Side chains at the interface of an IscR minibinder

Target, the gammaproteobacterial iron-sulfur cluster regulator IscR: MKLSSRSDYATKAMLELSTTPDKPVNLAYLAQVEDISISYLEQIFSLLRKHNLVKSVRGPGGGYILSKPMSEITISDIVKAIDMDRKSKKIAQSEQHSDPSHQPASQQMWEQLSCMVYDYLSTISLEDIHNARNLQLEHEQASSGTQAA

Starting binder, 84 residues: QHSSSSSALELEVIAIIFEAFSFLQDEDPDEDEIDRILKKLERLLEDSKGNPEAQRLIKFLMKVLKEYMKEKKEKKKKKKKKKN

Predicted starting complex, target first:
């Protein structure tokens, strides 16, 4: 199993959708927030929609919303949609040239670590992260404040 | 504060997982970067005493990182065996 930067960006995008679960969020806004191209984000959302994690809303004020409650979406659902989909395999085909010298420890330890990570992420919902992020933001605002230019 | 440490744990564990995998899969980090990650993991291990699943994962990730560091030190020793 791989944990790519694409799945990290997908998780952050899903977290942004969770802040306004009833209102669509457009990709231009998300691209600006995550500092990535709209084209890259379109690829991510194509996979998320294919796996029924988001749905599109047409028309003015359109964009994407969660397809089900954030309590029913695990972090492993997101990673699976991005990193285990067949389209992701095609994009990642250059990984066949992975140099064994870049492998940590033994391959058995790496594979065991990967399984343990997946199992852990399957116990954490998007709601868990949403609540944790809001608590952490309240802490930072209370102690240091945000400095705008 | 007490409840923030439980919720913050999950955020920090997820963040360090993505960071560690990025380094180990793609970047070949130096010893200082590995040591920084290990110190974060040691702190998280203490914070996770009520969560045996997180502790198990953190301990194993630390084991993998320590083994990687050992391999880098062995490469340096071979380099230093050059003739004077």
């Amino acid at each position: 199993m791989k944990l790519s930067s694409r799945s990290d960006y997908a998780t952050k995008a899903m977290l942004e959708l969770s802040t306004t679960p009833d209102k669509p969020v457009n990709l231009a806004y998300l691209a600006q927030v995550e500092d990535i191209s709209i084209s890259y984000l379109e690829q991510i959302f194509s996979l998320l929609r294919k796996h029924n994690l988001v749905k599109s809303v047409r028309g003015p004020g359109g964009g994407y919303i969660l397809s089900k409650p954030m309590s029913e979406i695990t972090i492993s659902d997101i990673v699976k949609a991005i990193d285990m989909d067949r389209k992701s395999k095609k994009i990642a085909q250059s990984e066949q040239h992975s140099d064994p010298s870049h492998q940590p420890a033994s391959q058995q330890m790496w594979e065991q670590l990967s399984c343990m990570v997946y199992d852990y992420l399957s116990t954490i919902s998007l709601e868990d992260i949403h609540n944790a992020r809001n608590l952490q933001l309240e802490h930072e605002q209370a102690s240091s404040g945000t400095q705008a230019a | 504060q007490h409840s923030s440490s439980s919720s913050a744990l999950e955020l920090e564990v997820i963040a360090i997982i993505f960071e560690a995998f990025s380094f180990l899969q793609d970047e070949d980090p130096d010893e200082d970067e590995i040591d920084r990650i290990l110190k974060k993991l040691e702190r998280l291990l203490e914070d996770s005493k009520g969560n045996p699943e997180a502790q198990r994962l953190i301990k194993f990730l630390m084991k993998v990182l320590k083994e990687y560091m050992k391999e880098k030190k062995e490469k340096k020793k071979k380099k230093k065996k050059k003739k004077n």

The site is mostly helical. The binder's first and third helices lie along the target stretch from Met109 to Tyr120, and the first also reaches the target's N-terminus and the region around Ile129. All structures and binding effects here are computed predictions, not measurements. Each step makes replacements in the binder and is compared with the baseline, the best design so far.

Step 1. What do p.Phe60Ile and p.Glu71Met do?

Result: Predicted affinity is lower, and the starting design remains the baseline. The Phe60 ring covers target Met109, Gln112, Leu113 and Met116, whereas isoleucine reaches only Leu113 and Met116. Met71's closer contact with target Ala105 apparently fails to compensate.

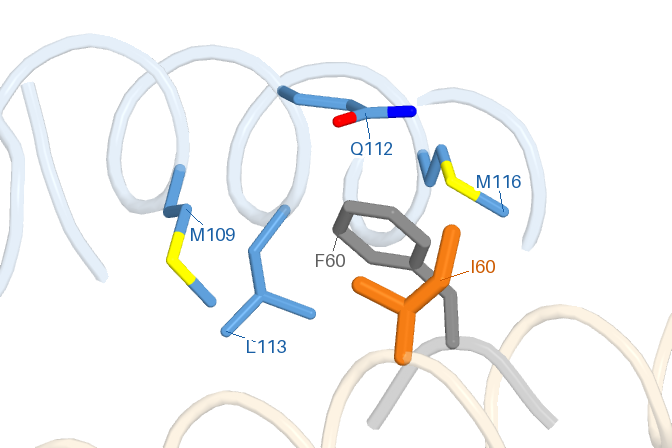
p.Phe60Ile beside target Met109, Gln112, Leu113 and Met116, with the old side chain gray, the new orange and target residues blue. Only one of the repeated predictions is pictured each time, with dashes for its possible hydrogen bonds; the text goes by what most predictions agree on, which may be fewer bonds.

Step 2. How do p.Gln1Phe, p.Phe18Arg, p.Leu24Ile and p.Phe60Tyr fare?

Result: The set is predicted to be harmful and is dropped. Arg18 forms a salt bridge with target Asp8 and a hydrogen bond to the Ser4 backbone, but loses phenylalanine's contact with target Ser7. Ile24 and Tyr60 keep their partners, and position 1 stays unengaged. Binder Phe21, Lys63 and Val64 each lose a hydrophobic partner, which may outweigh the polar gains.

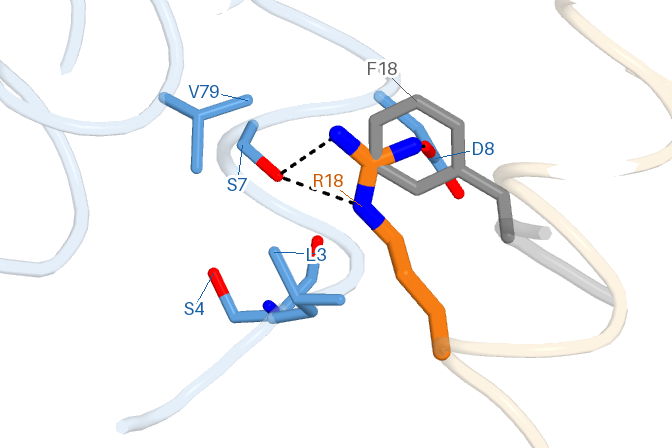
p.Phe18Arg near target Leu3, Ser4, Ser7 and Asp8.

Step 3. What follows from p.Glu10Arg, p.Gln25His, p.Leu61Phe and p.Glu71Val?

Result: Predicted affinity decreases, so the baseline stands. Arg10 turns repulsion from target Asp128 into a salt bridge, normally a benefit. His25 keeps target Trp110 but loses Lys2, Phe61 still meets target Leu113, and Val71 only grazes the target. These contacts identify no clear culprit.

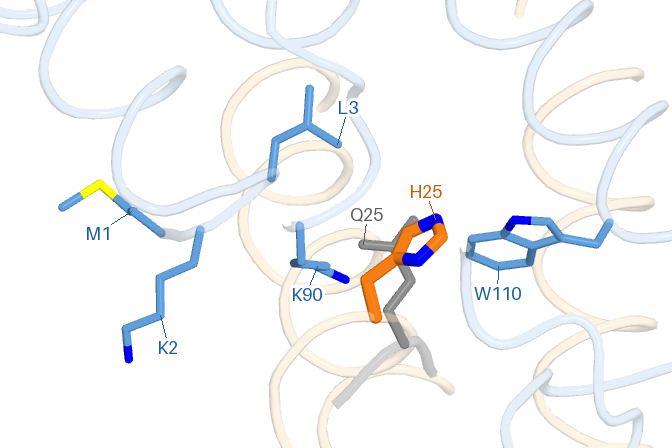
p.Gln25His near target Lys2, Leu3 and Trp110.

Step 4. What about p.Ile17Leu, p.Arg56Met, p.Leu57Phe and p.Glu71Tyr?

Result: Predicted affinity is far lower, and none is kept. Binder positions 17, 56 and 57 originally cover target Met116, Val117 and Tyr120 between them. The variant cannot be placed reliably, so crowding of this patch is only a guess.

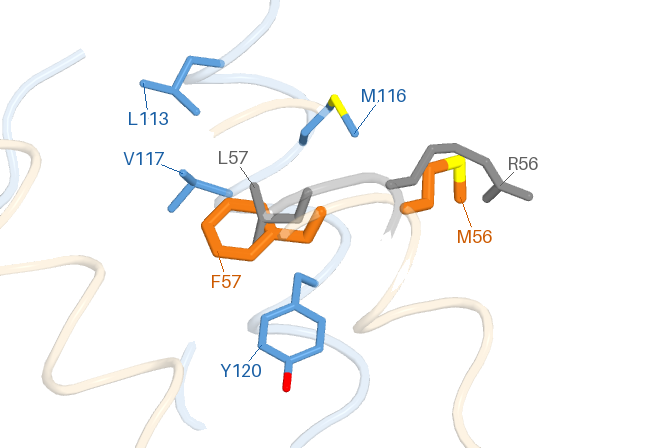
p.Leu57Phe and p.Arg56Met near target Met116, Val117 and Tyr120.

Step 5. How do p.Leu11Ala and p.Glu53Gln affect binding?

Result: Predicted affinity is higher, and both enter the baseline. Alanine keeps target Ile129 while giving up leucine's contacts with Ala132 and Arg133. Uncharged Gln53 now rests against target Tyr120, as does binder Ala54. A smaller residue at 11 may let the helices settle closer, though either replacement could be responsible.

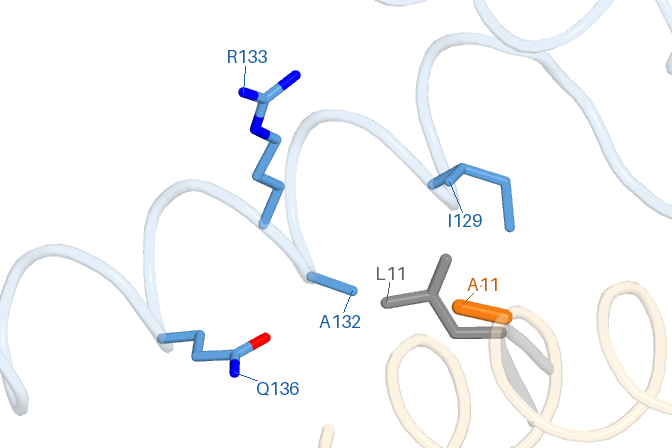
p.Leu11Ala near target Ile129, Ala132 and Arg133.

Step 6. What happens with p.Ser7Tyr, p.Ala11Tyr, p.Leu61Ile and p.Lys63Asn?

Result: They are predicted to be strongly deleterious and are discarded. The tyrosines at 7 and 11 reach only the existing partners, target Ala132 and Ile129. Ile61 and Asn63 retreat from target Leu113 and Met109, and binder Gln25 loses a hydrogen bond to the target Leu3 backbone. The bulky rings may prop the interface open.

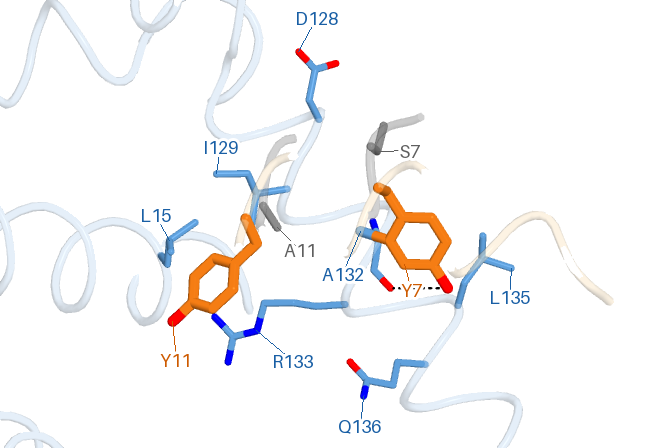
p.Ser7Tyr and p.Ala11Tyr near target Ile129 and Ala132.

Step 7. What do p.Arg56Tyr and p.Phe60Pro do?

Result: Predicted affinity decreases sharply, leaving the baseline unchanged. Arg56 only brushes target Met116, but Phe60 spans the patch from Met109 to Met116. No dependable complex emerges for the variant. Proline removes that ring and probably disrupts the third helix.

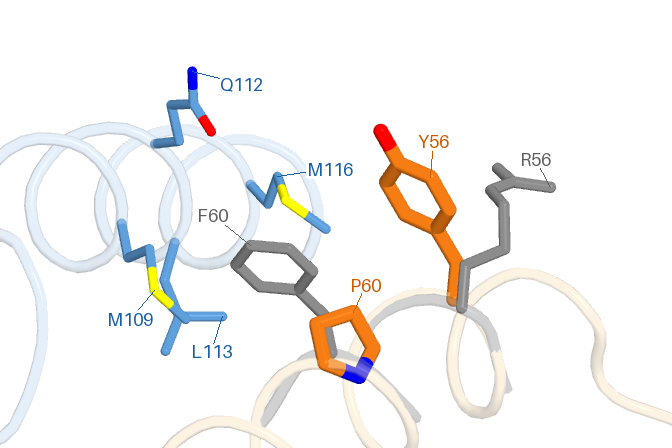
p.Phe60Pro and p.Arg56Tyr near target Met109, Gln112, Leu113 and Met116.

Step 8. How do p.Glu67Pro and p.Glu71Ala fare?

Result: The pair is predicted to be roughly neutral and is not adopted. Position 67 loses its contact with target Met109, while 71 has no stable partner before or after. This edge of the interface seems to contribute little.

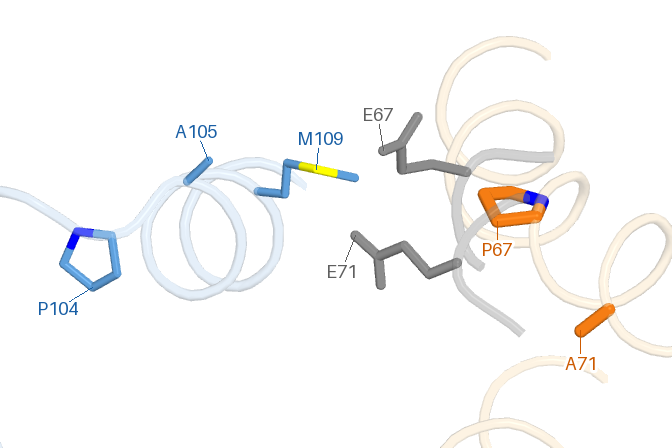
p.Glu67Pro and p.Glu71Ala near target Pro104, Ala105 and Met109.

Step 9. What follows from p.Ile17Val, p.Arg56Phe, p.Leu57Phe and p.Phe60Tyr?

Result: Predicted affinity is much lower, and the baseline holds. Binder Val17 and Ala54 lose target Tyr120. Phe56 leans on target Met116, while Phe57 trades that residue for Leu113. Tyr60 hydrogen-bonds to target Gln112 but leaves Met109. Three clustered rings may fit this surface poorly.

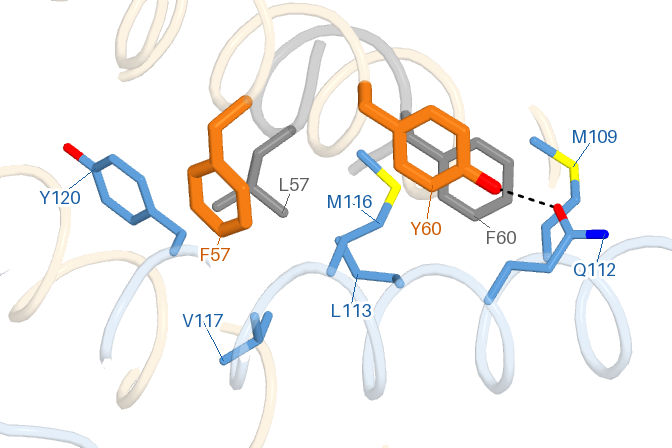
p.Phe60Tyr and p.Leu57Phe along the target stretch from Met109 to Tyr120.

Step 10. What about p.Gln25Leu, p.Leu38Thr, p.Phe60Tyr and p.Met69Lys?

Result: These are predicted to be harmful and are set aside. Leu25 keeps target Trp110 but loses Lys2, and its side chain cannot hydrogen-bond to the Leu3 backbone. Tyr60 retains its partners. Positions 38 and 69 lie off the interface, though making them polar could destabilize the binder.

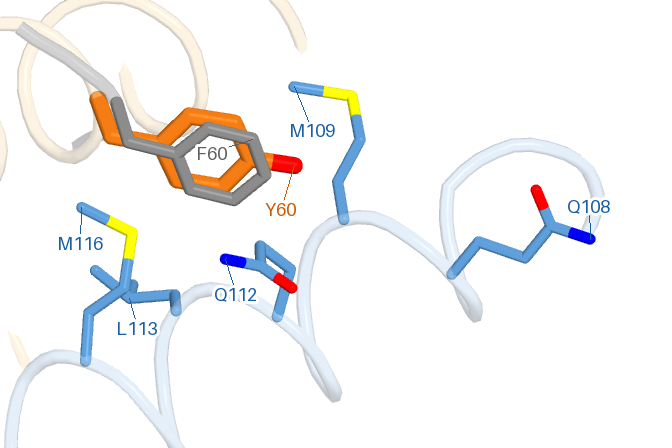
p.Phe60Tyr near target Met109, Gln112, Leu113 and Met116.

Step 11. How do p.Ala8Ile, p.Glu10Leu, p.Ile17Phe and p.Leu24Tyr affect binding?

Result: Predicted affinity decreases, and none carries forward. Leu10 removes the repulsion from target Asp128, Ile8 still only skims target Ala132, and Tyr24 stays on target Trp110. Binder Phe17, Val13 and Ala54 all lose target Tyr120, and Ala11 loses target Ile129. Gains around target Trp110 suggest the binder tilts toward that end.

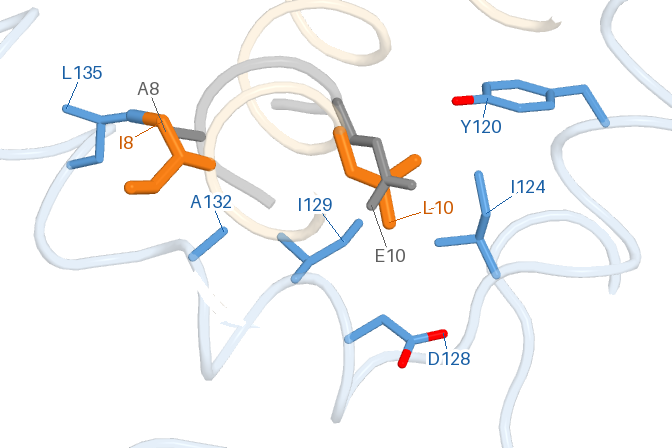
p.Glu10Leu and p.Ala8Ile near target Ile124, Asp128 and Ala132.

Step 12. What happens with p.Glu10Met, p.Val13Pro, p.Phe21Tyr and p.Gln25Phe?

Result: The combination is predicted to be very harmful, so the baseline stays. Met10 gains target Tyr120, but Pro13 nearly loses it and may kink the first helix. Tyr21 hydrogen-bonds to the target Met1 backbone and abandons Trp110 and Val117, perhaps drawn away by its hydroxyl. Phe25 loses the bond to target Leu3.

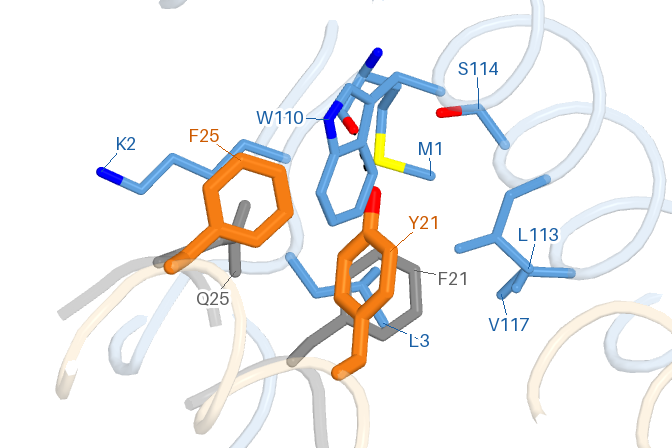
p.Phe21Tyr and p.Gln25Phe near target Met1, Lys2, Leu3 and Trp110.

Step 13. What do p.Ser7Asn and p.Glu10Lys do?

Result: Predicted affinity increases, and both join the baseline. Lys10 keeps target Ile124 and replaces repulsion from Asp128 with a salt bridge. Asn7 adds target Asp128 to its Ala132 contact. Charge pairing plausibly helps, although Arg10 formed that bridge in step 3 without rescuing its set.

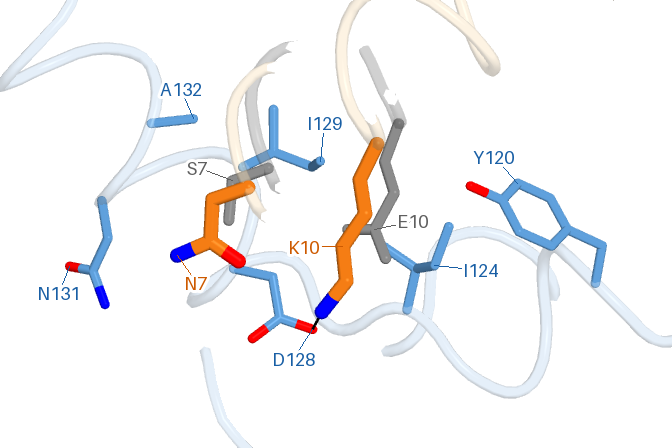
p.Glu10Lys and p.Ser7Asn near target Ile124, Asp128 and Ala132.

Step 14. How do p.Asn7Thr and p.Gln25Met fare?

Result: Predicted affinity is far lower, and neither is retained. Thr7 exchanges target Asp128 for Asn131. Met25 keeps target Lys2 but loses Trp110 and the hydrogen bond to Leu3. Both ends of the first helix may be less well anchored.

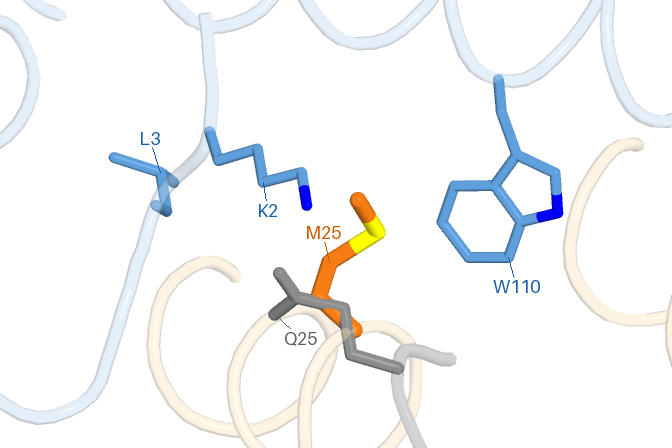
p.Gln25Met near target Lys2, Leu3 and Trp110.

Step 15. What follows from p.Ala8Leu, p.Val13Ile, p.Gln25His and p.Glu27Pro?

Result: All four become part of the baseline, as the set is predicted to be beneficial. Leu8 reaches target Ala132 and Leu135, where alanine hardly made contact, and Ile13 stays on target Tyr120. His25 lies against target Met1 and Trp110, with the backbone hydrogen bond moving from Leu3 to Lys2. Pro27 sits in a loop without a partner. His25 also appeared in step 3, without this bond, so its value may depend on context.

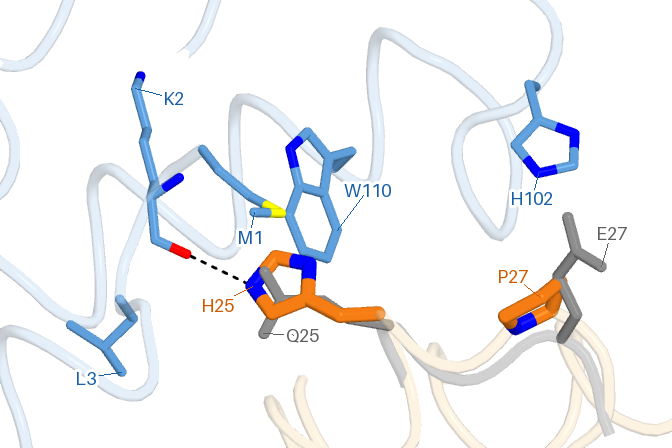
p.Gln25His and p.Glu27Pro near target Met1, Lys2 and Trp110.

Step 16. What about p.Leu24Met, p.Leu57Gln, p.Leu61Gln and p.Val64Ile?

Result: Predicted affinity decreases steeply, and the baseline is kept. The original residues cover the target's hydrophobic face from Met109 to Tyr120. The variant's placement is uncertain, but burying two polar glutamines there is probably costly.

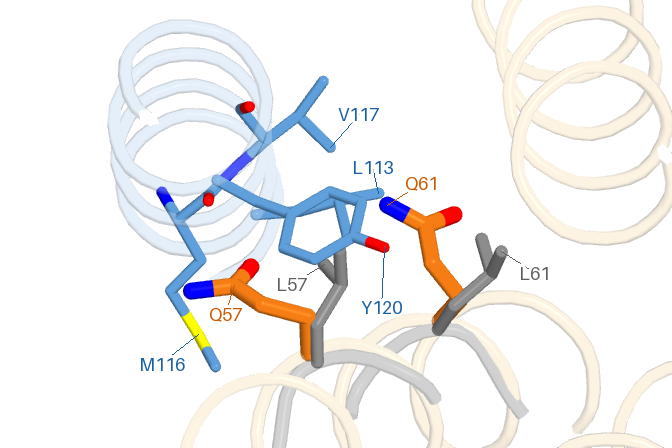
p.Leu57Gln and p.Leu61Gln, overlaid on the baseline's pose, near target Leu113, Met116, Val117 and Tyr120.

Step 17. How do p.Ser5Asp and p.Ile14Leu affect binding?

Result: The pair is predicted to be about harmless, with no gain to carry forward. Position 5 stays clear of the target. Leu14 keeps target Ile75 and Ile129 but loses Leu121 and Ile124, apparently at little cost.

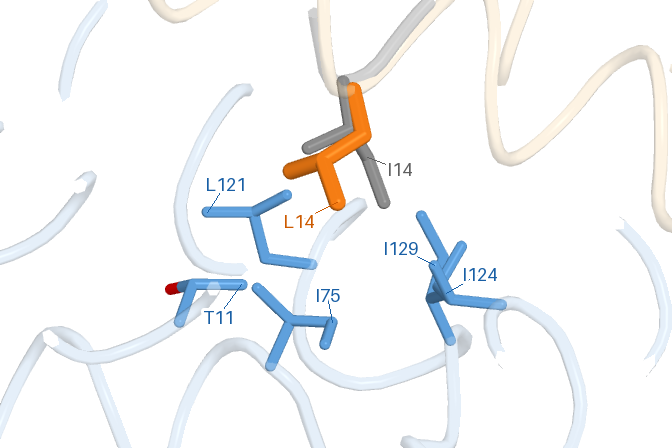
p.Ile14Leu near target Ile75, Leu121, Ile124 and Ile129.

The best design combines steps 5, 13 and 15. Its predicted affinity is far higher than the starting binder's, and its interface is modelled with confidence.

Final binder: QHSSSSNLLKAEIIAIIFEAFSFLHDPDPDEDEIDRILKKLERLLEDSKGNPQAQRLIKFLMKVLKEYMKEKKEKKKKKKKKKN

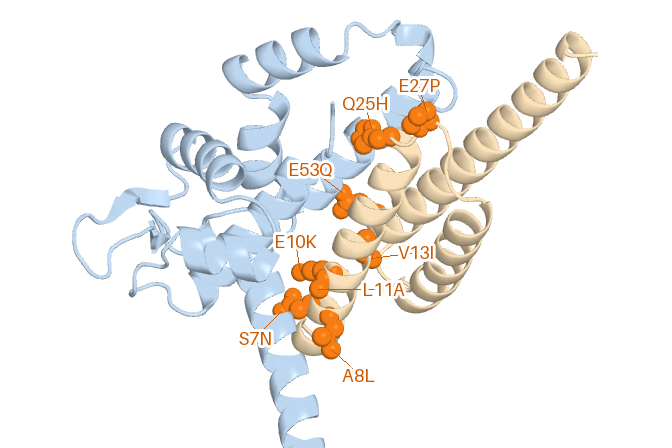
The final complex, with the target pale blue, the binder pale orange and side chains that differ from the start as orange spheres.

What does this target want? Since replacements always come in groups, individual preferences are inferences. The predictions favor a hydrophobic center: binder Phe21, Leu24, Leu57, Phe60, Leu61 and Val64 over target Met109, Trp110, Leu113, Met116 and Val117. Aliphatic residues at binder 13, 14 and 17 extend it toward target Tyr120 and Ile129, and Phe18 covers target Leu3.

At the edges, they favor binder Lys10 and Asn7 beside target Asp128, Leu8 against target Leu135, a small residue at 11 and glutamine at 53. Binder position 25 appears to need a side chain that touches target Trp110 and hydrogen-bonds to the N-terminal backbone. They disfavor proline within the contacting stretches of helix, polar residues in the center, and added aromatic bulk at binder 7, 11, 17, 56 and 57.